# Editing an antibody against snaclec EMS16 subunit beta-like

The target is snaclec EMS16 subunit beta-like, from Doryrhamphus excisus.

Target sequence: MKDNGVCCPEGWTQLNDRCYIVQSDRRNFSDAESICNIIGGNLASIRDAVENVVVFQLAQSENEIPAWIGLHNAFDDGMLFWTDGTVFDFSALVDPFSPGASCAVMGTAFWSAQSCGLELPFVCLRESSCYKK

Starting antibody Fv: VH: QVQLKESGPGLVAPSQSLSITCTVSGFPLSNYAVNWVRQPPGKGLEWLGMIALAGFTAYNSALKSRLSISKDNSKSQVFLKMNSLHTDDTARYYCARLQKYSMKYWGQGTTLTVSS VL: DIQMTQSPASLSASVGETVTITCRASGNVNIYLAWYQQKQGKSPQLLVYYASDLADGVPSRFSGSGSGTQYSLKINSLQPEDFGSYYCQHSFDGSWTFGGGTKLEIK

Predicted complex (target, then binder):
């Protein structure tokens, strides 16, 4: 039995040090995050344009656009955070967050602000077990 | 109150580069994405690209190798550069502000003629 | 890239008639589709976004519909100011495209 070729759980898509899976259940942002936590991850963070394309293409291929990603305005102060703690320095946002729209949706290849109570499919992320850093 | 105004060279020789400036007012560039669209004489609209709030850019895939979009938020200016001009690049060039994945506010456009 | 095939390319109609313009996308654009009107010599003006939502100030005689790859703009009871060119555009992937346009002329 080969054990050394399994870097992501079955059904997850690998990109480098990360594993992604699309969840078709429609949940609000906080419930979506909780479900990702239960399966060992978080709502997806996106560090660069390559990750953005892969995550978008994955959600698109599952016909689950728009979808939650892990960006939110945690303190309602304009500071944006990824739920997984990744540094927020890459952004494909096309409109700003506001008091009624504090969670990020991947609606296209670009992100928009939305009410966190909206029920949507979502993308989960976890670290690949084969990544050595 | 929201206004966009394009300014450019008007006439350029083939093989040279285009540089057009979109000057905006009534909104901060840090909060809104801006698109570039062109229209050759007597023809339809062609999307060129976009610069998002934080400076992420996307381009028409057919033109990507020749295009560069940048901005200066403090000057309320967005810049379009296109290299290696052809006569086919003769068109009216517009900038437009994105809202709800569509372009609600447009500039008046500026005409570029590429001719020897 | 997703291409938009817009039809008809031109259309003649009388004031008071109802017309329909269609756009077919080569791939699913998931309602990320807008309609624009352009009068000769003017900048385009947004009519419809998200396939069916009217932009502010657009008369209710305009309506958009569709999903997936098939979208339509309907203009009920044409008025003199409705003659001009119409374009659809998708905003779904990372390279957006317009339809080829429909020139609506008075009969």
């Amino acid at each position: 039995m080969k054990d050394n070729g399994v870097c992501c759980p079955e059904g997850w898509t690998q990109l480098n040090d990360r594993c992604y899976i699309v969840q078709s259940d429609r949940r609000n942002f906080s419930d979506a995050e909780s479900i990702c936590n239960i399966i060992g991850g978080n709502l997806a963070s996106i560090r660069d344009a390559v990750e953005n394309v892969v995550v978008f293409q994955l959600a698109q291929s599952e016909n689950e656009i728009p979808a939650w990603i892990g960006l939110h305005n945690a303190f309602d102060d304009g500071m944006l955070f990824w739920t997984d703690g990744t540094v927020f320095d890459f952004s494909a946002l096309v409109d700003p967050f506001s008091p009624g729209a504090s969670c990020a949706v991947m609606g296209t290849a670009f992100w928009s602000a939305q009410s966190c109570g909206l029920e949507l499919p979502f993308v989960c992320l976890r670290e690949s077990s084969c990544y050595k850093k | 109150q929201v206004q966009l105004k394009e300014s450019g060279p008007g006439l350029v020789a083939p093989s040279q580069s285009l540089s057009i400036t979109c000057t905006v007012s009534g909104f901060p560039l840090s909060n809104y994405a801006v698109n570039w669209v062109r229209q050759p004489p007597g023809k339809g609209l062609e999307w060129l690209g976009m610069i998002a709030l934080a400076g992420f850019t996307a381009y028409n895939s057919a033109l990507k190798s020749r295009l560069s979009i940048s901005k200066d938020n403090s000057k309320s200016q967005v810049f379009l550069k296109m290299n290696s001009l052809h006569t086919d690049d003769t068109a009216r060039y517009y900038c437009a502000r994105l809202q709800k994945y569509s372009m609600k506010y447009w500039g008046q456009g500026t005409t570029l003629t590429v001719s020897s | 890239d997703i291409q938009m095939t817009q039809s008809p390319a031109s259309l003649s109609a009388s004031v008071g008639e109802t017309v329909t313009i269609t756009c077919r996308a080569s791939g699913n654009v998931n309602i990320y589709l807008a309609w624009y009107q352009q009068k000769q010599g003017k900048s385009p003006q947004l009519l419809v976004y998200y396939a069916s939502d009217l932009a502010d100030g657009v008369p209710s005689r305009f309506s958009g519909s569709g999903s997936g790859t098939q979208y339509s703009l309907k203009i009920n009871s044409l008025q003199p100011e409705d003659f001009g060119s119409y374009y659809c555009q998708h905003s779904f992937d990372g390279s957006w495209t317009f339809g080829g346009g429909t020139k609506l002329e008075i009969k």

Every structure and change in binding described here is a computational prediction, not an experimental observation.

## Step 1: L:Tyr32Phe

Q: What does L:Tyr32Phe do in CDR-L1? (H: and L: mark the antibody's heavy and light chains, target residues have no prefix, and each chain is numbered sequentially.)

A: It scores about level with the starting design, which remains the parent sequence, the best so far and the base for the next edit. Tyrosine rests against Gly107 and Thr108 and hydrogen bonds to the Gly107 backbone. Phenylalanine keeps the packing without the bond, while H:Tyr101 gains a hydrogen bond to Ser112. The hydroxyl seems dispensable.

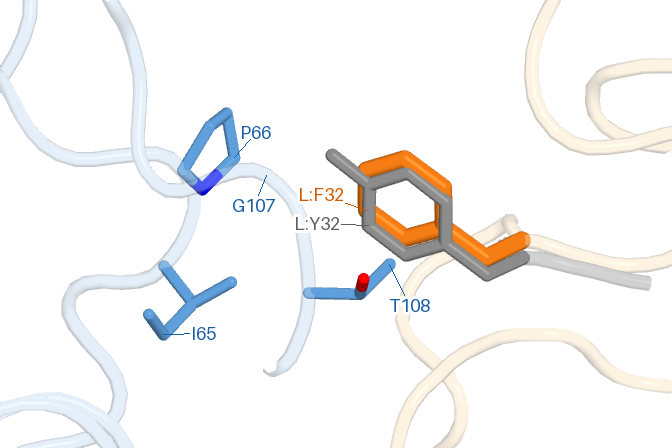
L:Tyr32Phe, with the old side chain in gray, the new one in orange, and target residues Ile65, Pro66, Gly107 and Thr108 in blue. The close-ups each come from a single predicted structure, whose polar contacts are dashed; only those that persist from model to model count as bonds in the text.

## Step 2: H:Tyr101Asp

Q: How does H:Tyr101Asp, a short acid in CDR-H3, fare?

A: It brings a large predicted loss and is dropped. The tyrosine lies against Val94, Thr108 and Ser112 and hydrogen bonds to the backbone of Phe110. With aspartate, the antibody cannot be placed reliably on the target, so its contacts are unknown. The ring is probably an anchor.

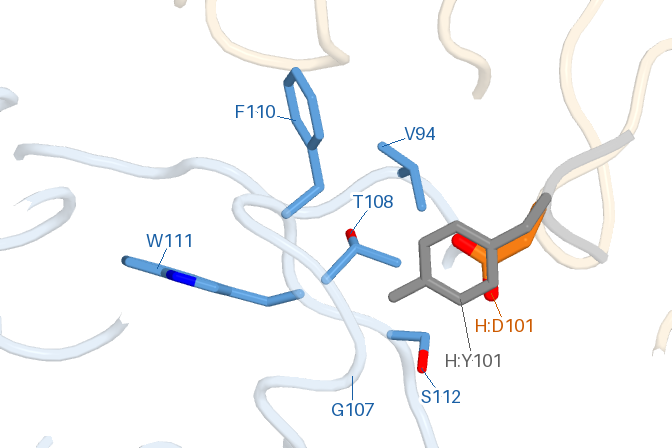
H:Tyr101Asp near target residues Val94, Thr108, Phe110 and Ser112.

## Step 3: L:Gly94Glu

Q: What happens when L:Gly94Glu adds a side chain to CDR-L3?

A: The design scores above the parent sequence and takes its place. Glycine only grazes Ala109 and Phe110, whereas glutamate settles against Ala109. Since that partner is nonpolar, the benefit may come from the added carbons more than from the charge.

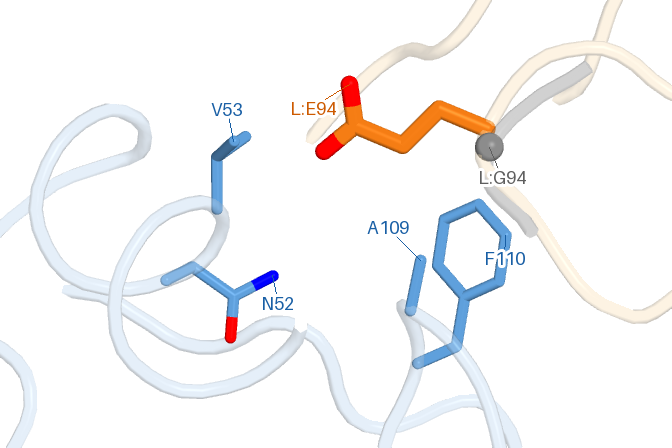
L:Gly94Glu with target residues Asn52, Val53, Ala109 and Phe110.

## Step 4: H:Asn31Leu

Q: How does CDR-H1 respond to the polar-to-hydrophobic edit H:Asn31Leu?

A: Predicted binding is essentially unchanged, and the edit is not kept. Asparagine sits against Pro96, while leucine hardly reaches it. This contact appears to contribute little.

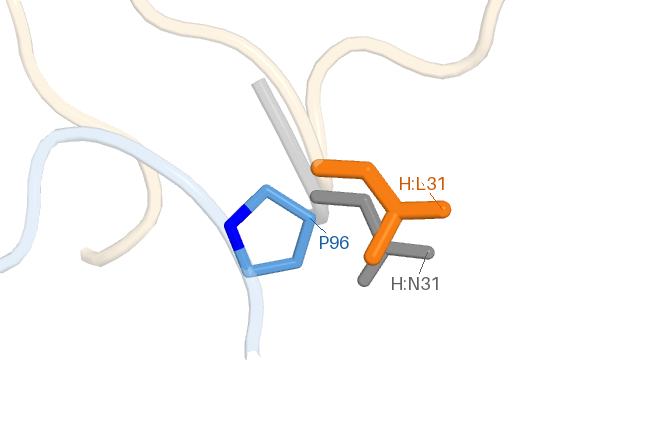
H:Asn31Leu beside target residue Pro96.

## Step 5: L:Asp93Pro

Q: What comes of constraining the CDR-L3 backbone with L:Asp93Pro?

A: It scores below the parent sequence, which stands. Aspartate only brushes Phe56, Ala109 and Phe110. Proline meets Phe56 and forms a backbone hydrogen bond with Ala109, but L:Phe92 loses its own bond to that residue. Elsewhere, H:Tyr32 gains contact with Pro96, and L:Glu94 with Phe110. The added contacts may come at the cost of a less favorable loop shape.

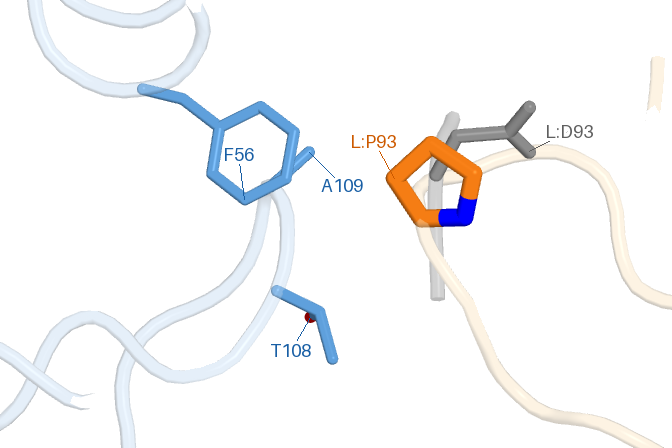
L:Asp93Pro with target residues Phe56, Thr108 and Ala109.

## Step 6: H:Tyr101Arg

Q: What about H:Tyr101Arg, which puts a long, positive side chain in CDR-H3?

A: This design scores far below the parent sequence and is discarded. As with aspartate, no trustworthy bound arrangement emerges. Neither charge substitutes for tyrosine, which suggests that the surface formed by Val94, Thr108 and Ser112 prefers a broad, neutral ring.

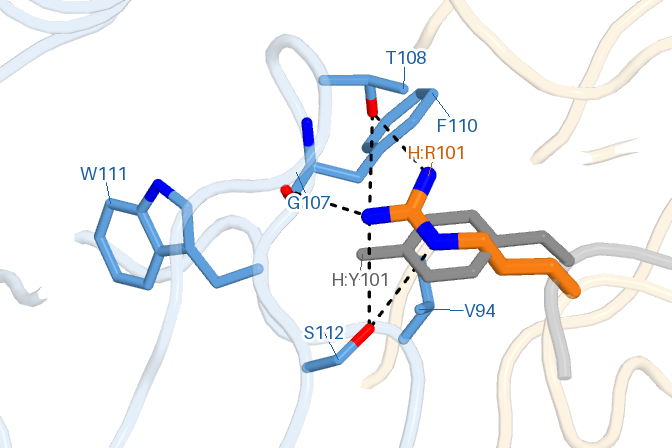
H:Tyr101Arg near target residues Val94, Thr108, Phe110 and Ser112.

## Step 7: L:Phe92Glu

Q: L:Phe92Glu trades a CDR-L3 ring for an acid. What follows?

A: The result is a predicted loss, so phenylalanine stays. Its ring spans Phe56, Gln60, Ile65 and Thr108, and of these glutamate retains only Phe56. The backbone hydrogen bond with Ala109 survives, but the bond from L:Asn30 to the Ile65 backbone disappears. A flexible, charged side chain probably covers this partly hydrophobic patch poorly.

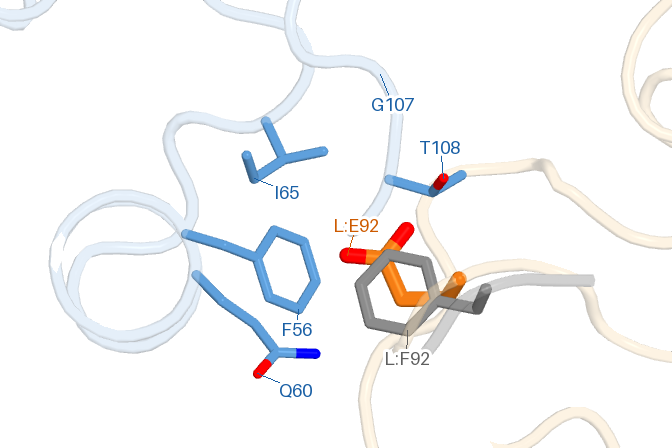
L:Phe92Glu among target residues Phe56, Gln60, Ile65 and Thr108.

## Step 8: L:Asp93Ile

Q: How does a branched hydrophobic residue, L:Asp93Ile, do in CDR-L3?

A: It scores far below the parent sequence and is set aside. Isoleucine presses on Phe56, which aspartate scarcely reaches, but Ala109 loses both its backbone hydrogen bond with L:Phe92 and its packing with L:Glu94. Branching close to the backbone may distort the loop. Proline supplies a replacement bond and isoleucine does not, which could explain the larger loss here.

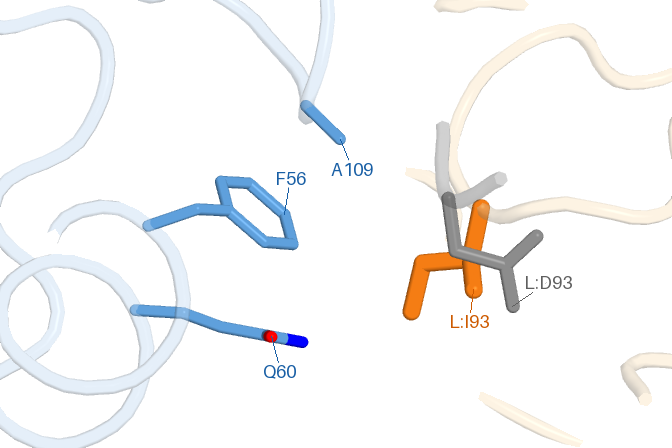
L:Asp93Ile with target residues Phe56, Gln60 and Ala109.

## Step 9: L:Asp93Glu

Q: What if L:Asp93Glu lengthens the same side chain while keeping its charge?

A: The designs roughly tie, and aspartate is retained. Glutamate only skims Ala109 and Phe110, much as aspartate does, and the other contacts hold. Either acid seems to leave the loop undisturbed.

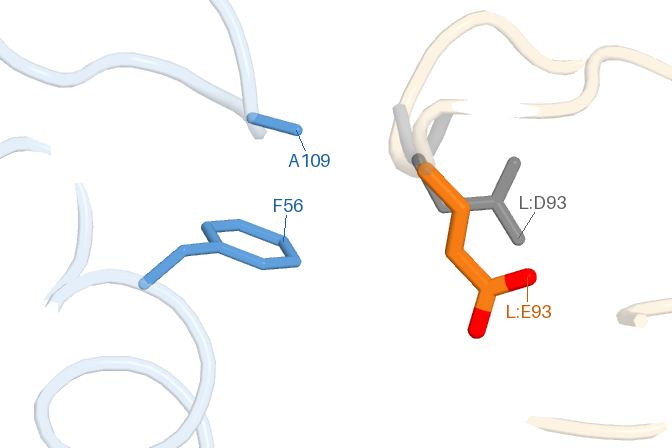
L:Asp93Glu near target residues Phe56 and Ala109.

## Step 10: H:Leu98Ile

Q: What is the effect of moving a side-chain branch in CDR-H3 with H:Leu98Ile?

A: There is little predicted change, so the parent sequence stands. Leucine leans on Val94, while isoleucine makes only glancing contact. H:Ala58 also loses its packing with Phe110, and L:Glu94 with Ala109. A new hydrogen bond from the H:Lys100 backbone to Asp95 may compensate.

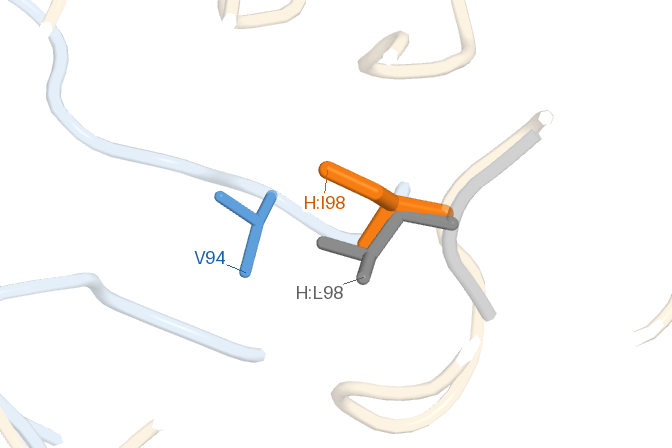
H:Leu98Ile beside target residue Val94.

## Step 11: L:Glu94Tyr

Q: Where does L:Glu94Tyr, an aromatic edit in CDR-L3, leave the design?

A: It gives a predicted gain and is carried forward. Glutamate packs only against Ala109. Tyrosine keeps that contact, adds Val53, and hydrogen bonds to Asn52 and the Val53 backbone. Next door, L:Asp93 now rests on Phe56. A ring tipped with a hydroxyl appears well matched to this mix of nonpolar surface and polar partners.

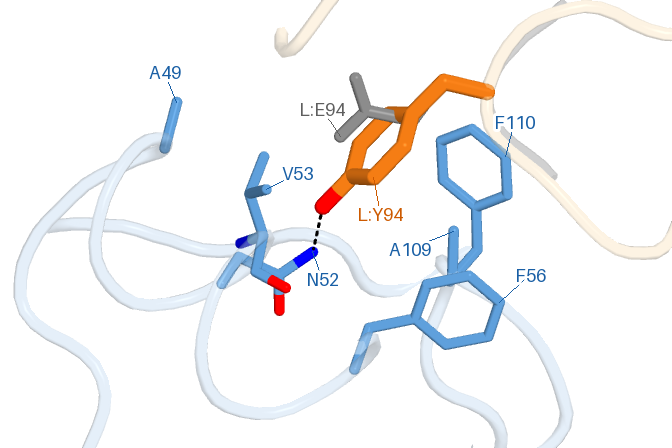
L:Glu94Tyr among target residues Asn52, Val53, Phe56 and Ala109.

## Step 12: L:Ser91Gly

Q: What happens when L:Ser91Gly removes a small CDR-L3 side chain?

A: The variant scores below the parent sequence and is dropped. Both residues have only marginal contact with Thr108, so the contacts do not explain the result. Glycine may make the loop too flexible.

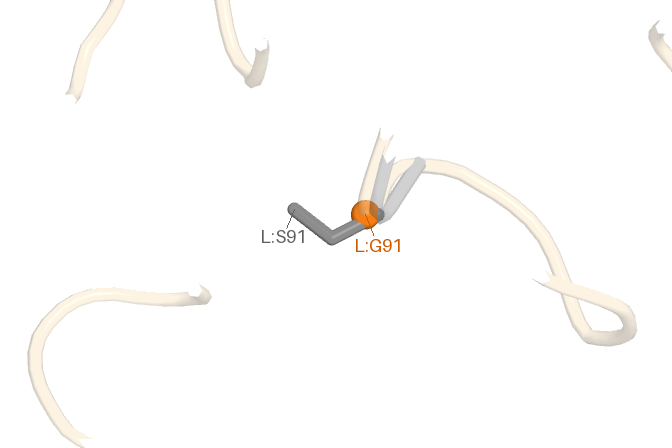
L:Ser91Gly, with no target residue close enough to be drawn.

## Step 13: H:Ala52Pro

Q: How does CDR-H2 take to H:Ala52Pro?

A: A predicted loss keeps it out of the parent sequence. Proline, like alanine, only brushes Leu93 and Val94, and L:Asp93 loses its packing with Phe56. Proline plausibly restricts the backbone while offering no new contact in return.

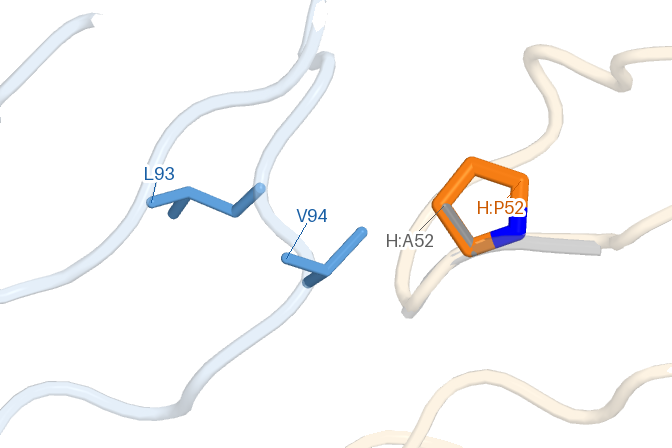
H:Ala52Pro near target residues Leu93 and Val94.

## Step 14: L:Ser91Tyr

Q: What does the extra bulk of L:Ser91Tyr do in CDR-L3?

A: It causes a large predicted loss, and serine stays. Despite its size, tyrosine still only grazes Thr108, and L:Phe92 loses its contact there. H:Tyr101 gains packing with Phe110 and a hydrogen bond to the Ser112 backbone, so contacts alone hardly account for the drop. The ring may crowd the antibody's own loops.

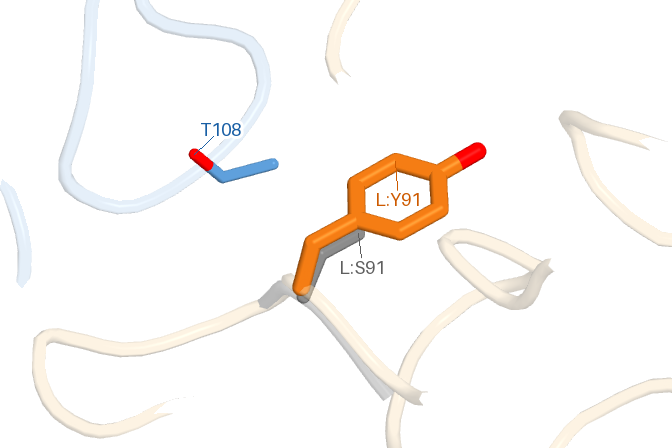
L:Ser91Tyr beside target residue Thr108.

## Step 15: L:Tyr32Leu

Q: How does L:Tyr32Leu, an aliphatic replacement in CDR-L1, compare?

A: It scores far below the parent sequence and is rejected. Leucine still meets Thr108 but gives up both the packing and the hydrogen bond at Gly107, and L:Phe92 loses its hold on Thr108. Since phenylalanine is tolerated without that bond in step 1, the flat ring is probably what matters. Glycine leaves its backbone exposed, offering a ring a surface to lie on.

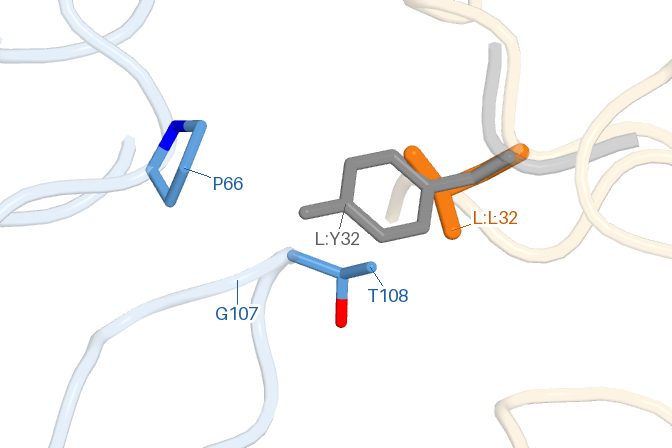
L:Tyr32Leu with target residues Pro66, Gly107 and Thr108.

## Step 16: H:Met50Lys

Q: H:Met50Lys gives CDR-H2 a charged side chain of similar length. What is the result?

A: The predicted loss is large, and methionine remains. Both residues lie against Val94 and Phe110, and the only contact lost is between L:Asp93 and Phe56. The likely cause is chemical: a charge tucked against hydrophobic residues sheds water without gaining a partner.

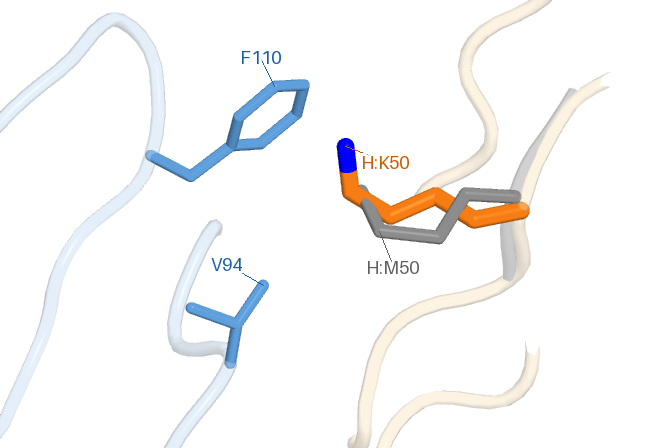
H:Met50Lys with target residues Val94 and Phe110.

## Step 17: H:Ala52Leu

Q: What does H:Ala52Leu, a larger nonpolar residue in CDR-H2, change?

A: It scores above the parent sequence and is kept. Where alanine hardly reaches Leu93 and Val94, leucine nestles against Ala92, Val94 and Phe110. H:Ala33 and H:Met50 give up contact with Val94, and H:Phe56 with Ala92. Meanwhile, H:Tyr101 gains a hydrogen bond to Thr108, and L:Tyr94 reaches Phe110. Leucine seems to fill this hydrophobic space better than its neighbors do alone.

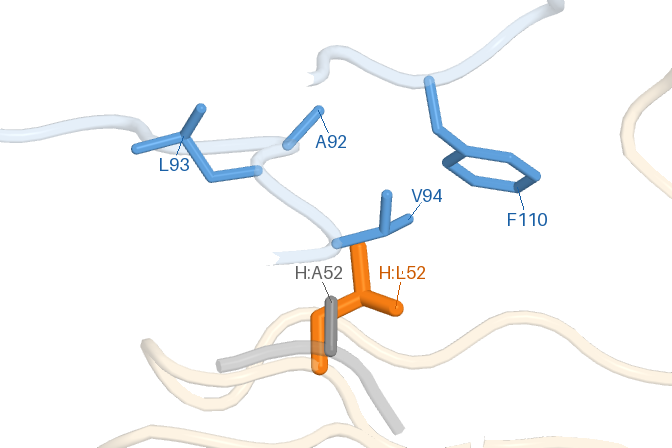
H:Ala52Leu among target residues Ala92, Leu93, Val94 and Phe110.

## The final design

The best design carries H:Ala52Leu + L:Gly94Tyr, the latter reached by way of glutamate. It scores far above the starting antibody, and its interface is predicted with confidence.

Final sequence: VH: QVQLKESGPGLVAPSQSLSITCTVSGFPLSNYAVNWVRQPPGKGLEWLGMILLAGFTAYNSALKSRLSISKDNSKSQVFLKMNSLHTDDTARYYCARLQKYSMKYWGQGTTLTVSS VL: DIQMTQSPASLSASVGETVTITCRASGNVNIYLAWYQQKQGKSPQLLVYYASDLADGVPSRFSGSGSGTQYSLKINSLQPEDFGSYYCQHSFDYSWTFGGGTKLEIK

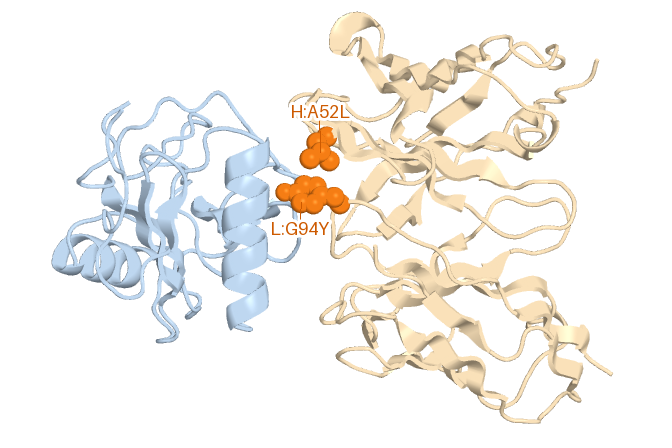
The whole final complex, with the target in pale blue, the antibody in pale orange, and the side chains from H:Ala52Leu + L:Gly94Tyr as orange spheres.

## What this target wants from a binder

The predictions favor uncharged, largely hydrophobic cover over Val94 and Phe110. H:Tyr101 appears to anchor this region with its ring and its hydrogen bonds to Thr108 and the Phe110 backbone. H:Met50 and H:Leu52 supply nonpolar bulk, with H:Leu53, H:Phe56 and L:Trp96 adding contacts that these edits leave untested.

On the light chain, they favor aromatic side chains: tyrosine or phenylalanine at L:32 against Gly107 and Thr108, phenylalanine at L:92 across Phe56, Gln60 and Ile65, and tyrosine at L:94 to reach Asn52 and Val53. The supporting positions do best with serine at L:91 and an acid at L:93, probably because these preserve the shape of CDR-L3.

The predictions argue against the charges tried at H:50, H:101 and L:92, removing the ring at L:32, proline at H:52 or L:93, isoleucine at L:93, and glycine or tyrosine at L:91. A residue with little target contact may offer room to grow, as at H:52 and L:94, but added bulk is favored here only where it reaches the target and leaves the main anchors in place.